# Editing a minibinder against ribosomal protein uL13

Target, large ribosomal subunit protein uL13: MKTFVAKPAEVKRDWFVVDAEGKTLGRLATEIALRLRGKHKAEYTPHVDTGDYIIVINAEKITVTGNKAKGKIYYHHTGFIGGIKAISFEDLIKRAPERVIEKAVKGMLPRGPLGRAMYRKLKVYAGTEHQHSAQQPQVLDI

Starting binder: GEEEELKRQIRFNERVLAVKRRRKAELGRMMRENAGRASRRRREELMDEFAETAEQILKVEITKSGLEEELRRVQQ

A model of the two together, with the target as the first chain:
């Protein structure tokens, strides 16, 4: 019986691109979280970040299901000292669909440094273009 | 199939919620135990983590609710 324990410096990480068009937020965010955590395969180690980089394009075209979710209020920092604003879910998805996906995924990641490392591997773009062509990301059909 | 995939995703979100709800309860206990005894900085750190955890629970609940609605549609 073999036990695999991944070491951080030895983890190979792939880059994937996912098109949000035609996808629902719940399904997309859940799959992204699973892949960032590396939990989609049995060989991954829970205390080590074994996940891949995930690029999301067309975030502006994401579909949201669940009628009650649309009325929920989000709080976000504006980047200024003391800047916290309340914004409705519907308004947030119109103004910053990237943030809707980012926050949904962030809520599914572990707290602390491990979760922050996983979160940094998520790159979300509102439209069709991204900044990671050099990494030659593979298309992920989810 | 699609039904099984949705059930898997819902179970994952349920596990996430269980972990976060447990942490929120733990933070609540720590805040009560440290009221008036801990430094101001420590009390503020606990309050910040509690609020963040509660917000994350809300977001995961929203995601799970959407998945549950999709599952109901598939089962009809």

All structures and outcomes here are computed predictions, and none has been checked by experiment.

## The end of helix 2

What does G66L do to the starting design, the first template? The mutant is inferior by the score. Binder Gly66 makes a backbone hydrogen bond to target Thr65, and with leucine there the binder cannot be placed reliably. This close approach probably leaves little room for a side chain.

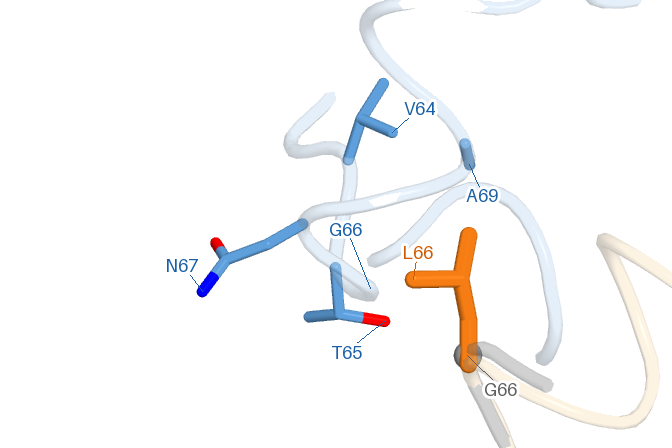
G66L laid onto the template's pose, with the old residue gray, the new one orange and target residues, including Thr65 and Gly66, blue. Each close-up shows one of several predicted models, with close polar atoms joined by dashes; some don't hold up in repeat predictions, and the text doesn't count them.

How does L67V fare? It is inferior by the score. Binder Leu67 rests against target Gly26 and Arg27, whereas the valine mutant has no dependable pose. Valine may be too short to reach that surface.

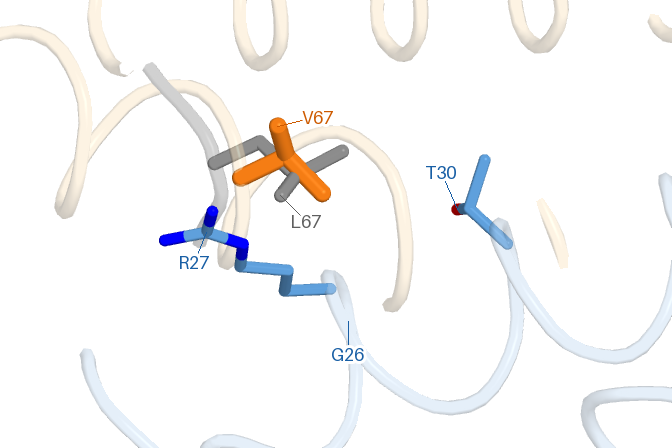
L67V beside target Gly26, Arg27 and Thr30.

What comes of T63V? This mutant is far superior by the score and becomes the template. Binder residue 63 touches target Gly26 and Met108 before and after, while binder Phe12 loses its contact with target Ala33. Valine keeps threonine's shape but trades a hydroxyl for a methyl, which likely suits this nonpolar spot.

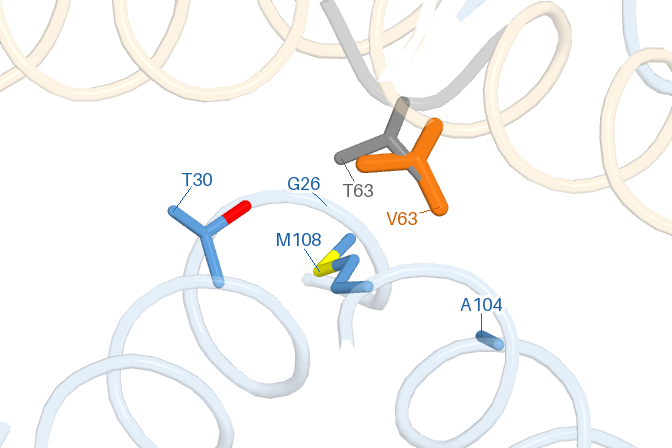
T63V among target Gly26, Thr30, Ala104 and Met108.

## Helix 1 at target Arg27

What happens with L6W? By the score, the mutant is far inferior. Binder Leu6 lies against target Arg27, and tryptophan leaves the binder's placement uncertain. The large ring may crowd an arginine that several binder residues contact.

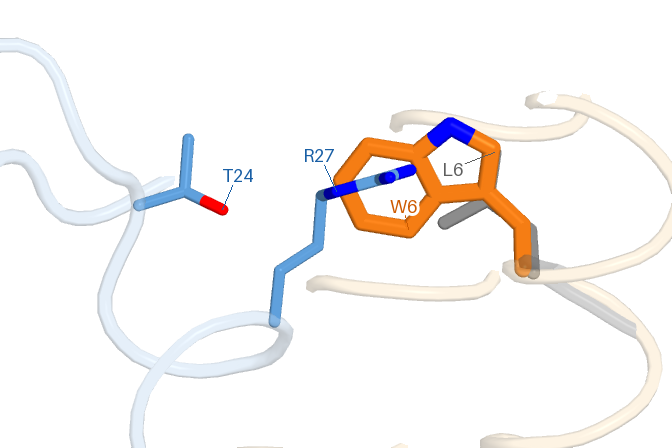
L6W laid onto the template's pose, near target Thr24 and Arg27.

## Along the face of helix 2

Does Q56N change anything? It is superior by the score and is carried forward. Like glutamine, binder Asn56 sits against target Gly107. Elsewhere, binder Val60 gains contact with target Met108, and binder Lys20 stops packing against target Gly107. The shorter amide may let helix 2 settle more snugly.

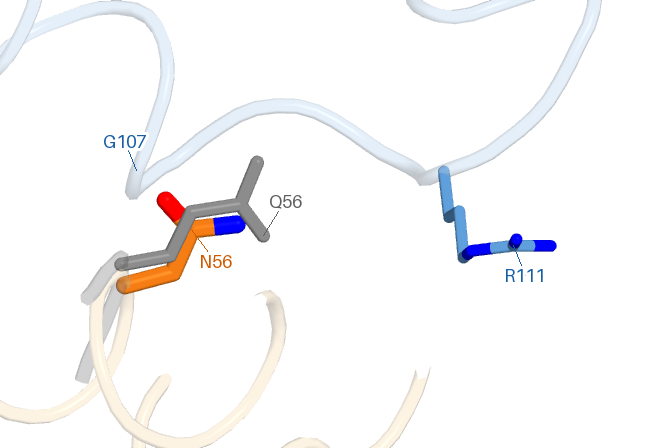
Q56N with target Gly107 and Arg111.

How does I62T compare with the template? The score rates it inferior. Binder Ile62 touches target Ala69, Lys72 and Tyr74, but threonine reaches only Ala69. A smaller, more polar side chain seems to give up useful hydrophobic coverage.

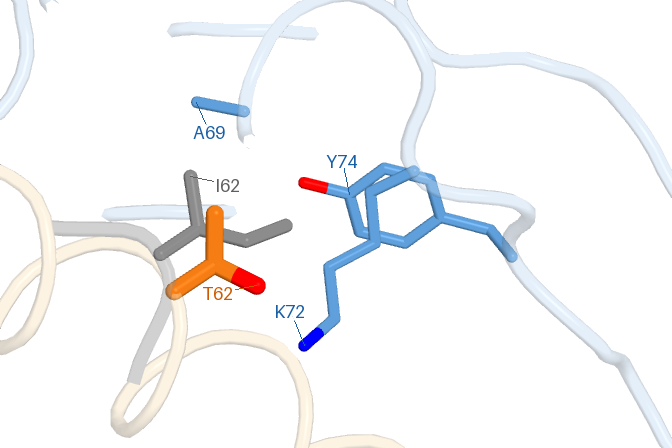
I62T with target Ala69, Lys72 and Tyr74.

What does the charge reversal E70R do? It makes the design far inferior by the score. Binder Glu70 hydrogen bonds to target Thr24 and Thr65 and lies against Arg27, while the mutant finds no reliable pose. Arginine cannot accept hydrogen bonds as glutamate does, and target Arg27 probably repels it.

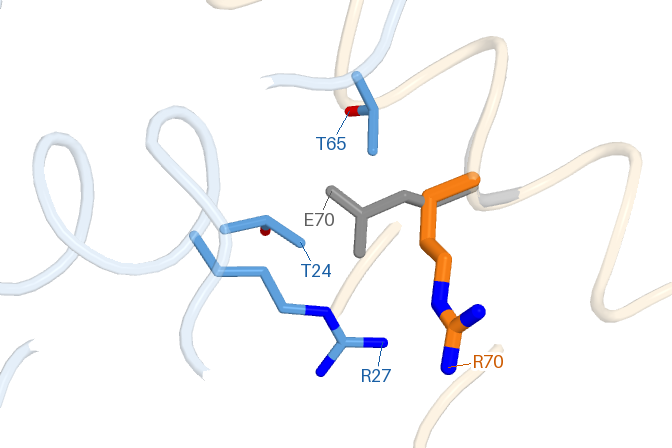
E70R laid onto the template's pose, near target Thr24, Arg27 and Thr65.

Where does L67Q stand? It is far inferior by the score. Glutamine keeps none of binder Leu67's hold on target Gly26 and Arg27, and the binder moves. Binder Gln9 loses its packing with target Arg27 and its hydrogen bond to Glu31, and binder Lys20 loses its bond to the target Gly107 backbone. This suggests that a nonpolar residue at 67 helps position both helices.

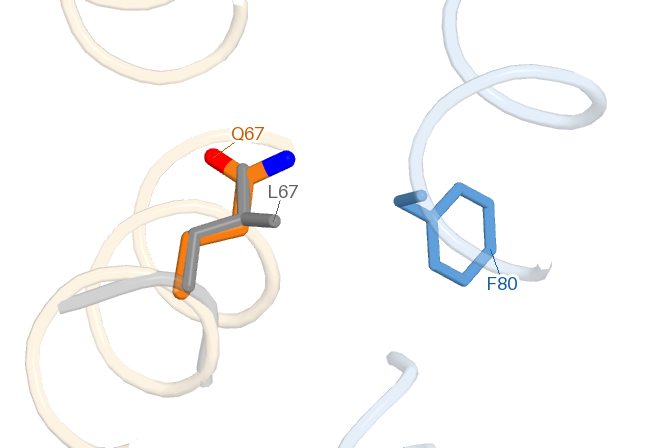
L67Q with the old binder laid onto the new pose, showing target Phe80.

What follows from E69K? The result is far inferior by the score. Binder Glu69 leans on target Gly66, but lysine finds no lasting partner and the pose changes. Binder Gln9 loses its bond to target Glu31, and binder Phe12 leaves target Arg37 and Met108. Positive charge may be unwelcome near the target stretch that carries Lys68.

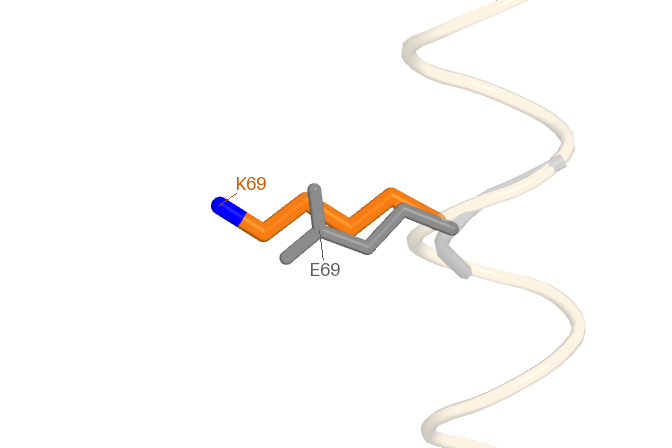
E69K with the old binder laid onto the new pose and no target residue near enough to draw.

What is the effect of L58S? Superior by the score, this mutant takes over as the template. Binder Leu58 has no consistent target contact, whereas serine hydrogen bonds to target Lys72. Binder Lys59 also gains contact with target Gly107, though binder Gln9 loses its bond to the target Arg27 backbone. The new polar contact plausibly explains the gain.

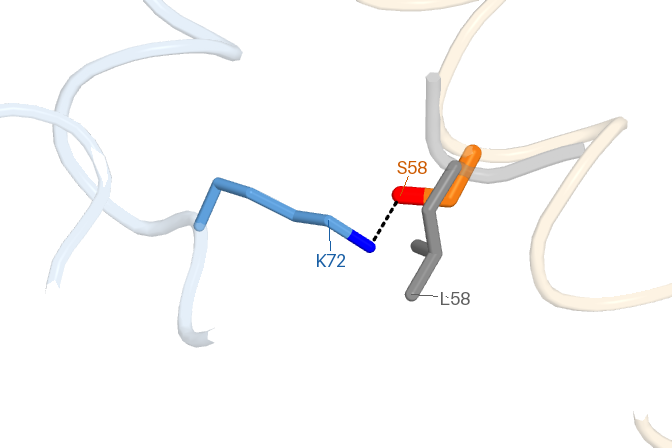
L58S beside target Lys72.

## Helix 1 beyond the contact surface

Does M30I matter? The mutant is about level by the score, so the template stays. Neither side chain at binder position 30 steadily touches the target. Binder Glu69 gains a contact with target Thr65, to no evident benefit.

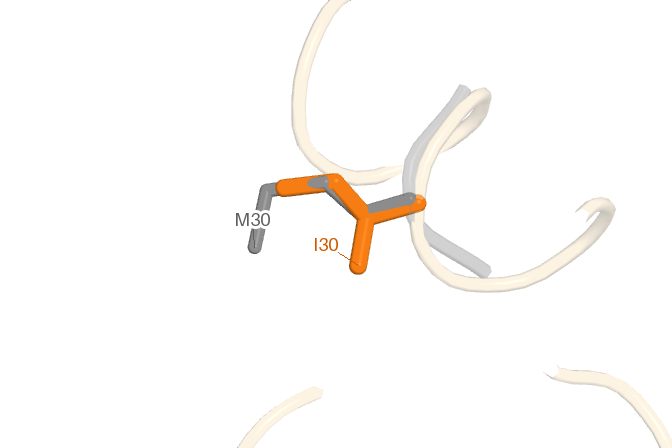
M30I, with no target residue close enough to show.

## Around target Arg27 and Thr65

How does L67W turn out? It is far inferior by the score. Binder Leu67's fit against target Gly26 and Arg27 gives way to an uncertain pose. With valine and glutamine also inferior, the site appears to need both leucine's size and its nonpolar character.

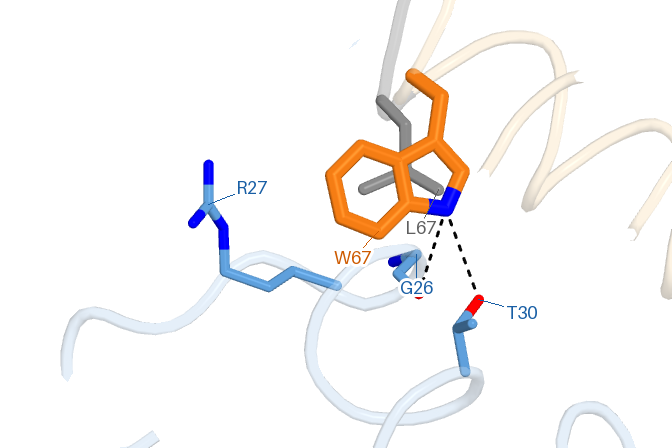
L67W beside target Gly26, Arg27 and Thr30.

What about Q9M? The score is essentially unchanged, and the edit is not kept. Methionine retains binder Gln9's packing against target Arg27 and Thr30 but drops the hydrogen bond to Glu31. That bond may add little, or nonpolar packing may make up for it.

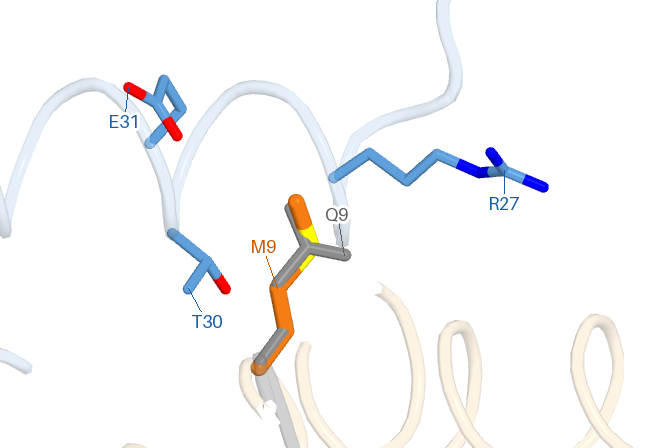
Q9M with target Arg27, Thr30 and Glu31.

What does removing a charge with E69Q do? The mutant roughly ties the template by the score and is not adopted. Like binder Glu69, glutamine touches target Gly66 and hydrogen bonds to its backbone. Negative charge therefore seems dispensable, and lysine's trouble more likely lies in its positive charge or its inability to accept a hydrogen bond.

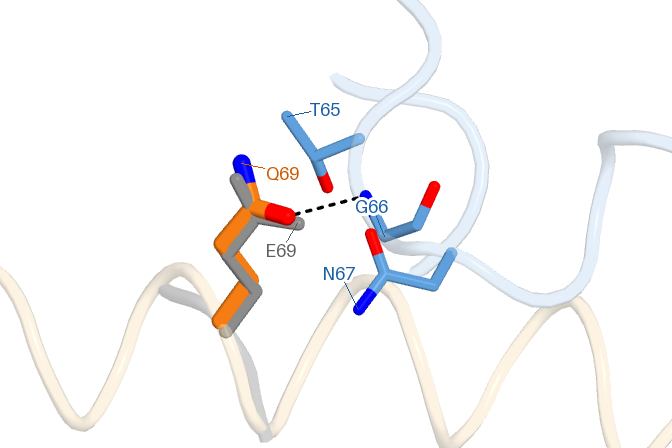
E69Q with target Thr65, Gly66 and Asn67.

How does E70R fare now that the template carries L58S? Once again it is far inferior by the score. Binder Glu70 meets target Thr24, Arg27 and Thr65 as before, and arginine yields no trustworthy placement. The same mismatch of charge and hydrogen bonding probably applies.

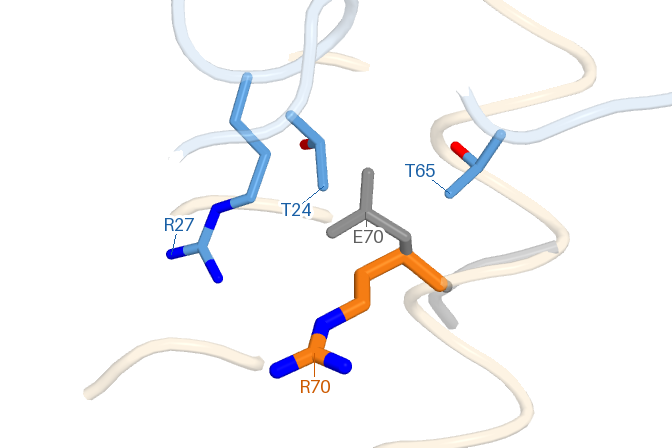
E70R laid onto the template's pose, showing target Thr24, Arg27 and Thr65.

## Near target Lys68 and Lys72

What results from E55M? By the score, it is inferior. Binder Glu55 forms a salt bridge with target Lys72, while methionine instead contacts target Tyr75 and His76. Binder Ser58 loses its bond to that lysine, and binder Ser65 stops packing against target Lys68, though binder Gln9 regains its bond to the target Arg27 backbone. The new contacts apparently fail to replace the polar ones around Lys72.

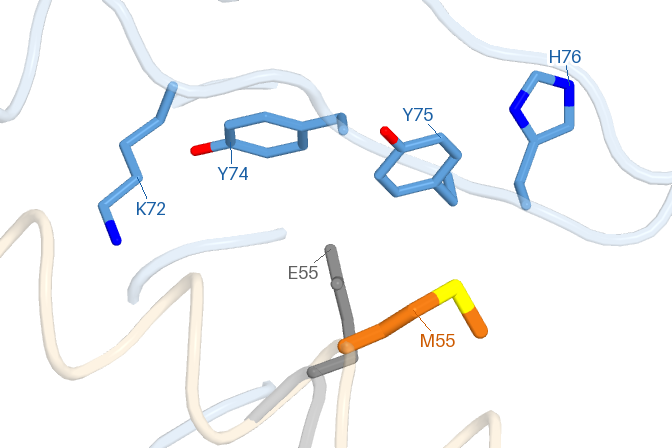
E55M with target Lys72, Tyr74, Tyr75 and His76.

Does E61D make a difference? It is about even by the score, leaving the template in place. Either acid at binder position 61 only grazes target Lys68. Binder Lys20 loses a bond to the target Leu109 backbone and binder Lys59 loses contact with target Gly107, at no clear cost.

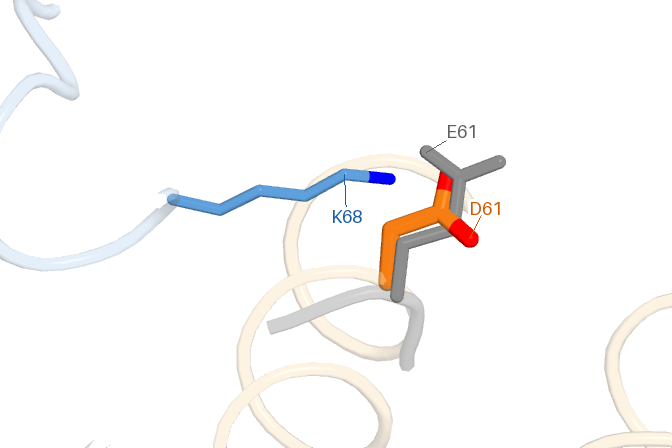
E61D near target Lys68.

## The whole interface

The best design carries T63V, Q56N and L58S. It is far superior to the start by the score, and its interface is predicted with confidence.

Final binder: GEEEELKRQIRFNERVLAVKRRRKAELGRMMRENAGRASRRRREELMDEFAETAENISKVEIVKSGLEEELRRVQQ

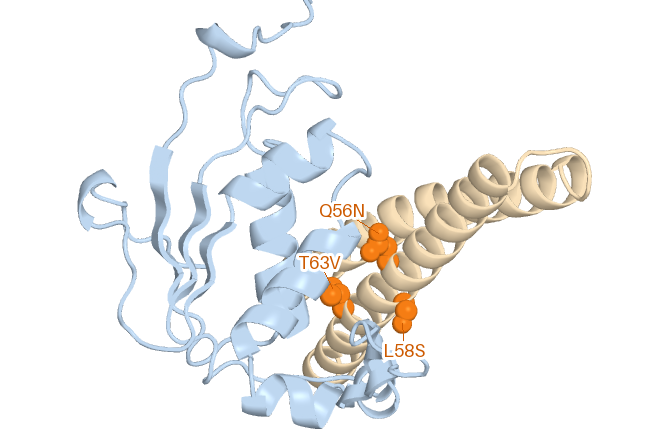
The final complex, with the target pale blue, the binder pale orange and the side chains from T63V, Q56N and L58S as orange spheres.

The predictions favor closely fitted aliphatic side chains over target Gly26, Arg27 and Met108: leucine at binder positions 6 and 67, and valine at 63. On the same binder face, they prefer a short amide at 56 against target Gly107, isoleucine over threonine at 62, and glycine over leucine at 66. Binder Phe12 lies on target Thr30 and Leu34, though no mutant tests its contribution.

Around this core, the predictions favor hydrogen bond acceptors: binder Glu70 for target Thr24 and Thr65, glutamate or glutamine at binder position 69 for the target Gly66 backbone, and binder Glu55 and Ser58 for target Lys72. Binder positions 9, 30 and 61 tolerate the edits tried. For stronger predicted binding, the binder should avoid tryptophan at 6 or 67, a shorter or polar residue at 67, methionine at 55, and positive charge at 69 or 70.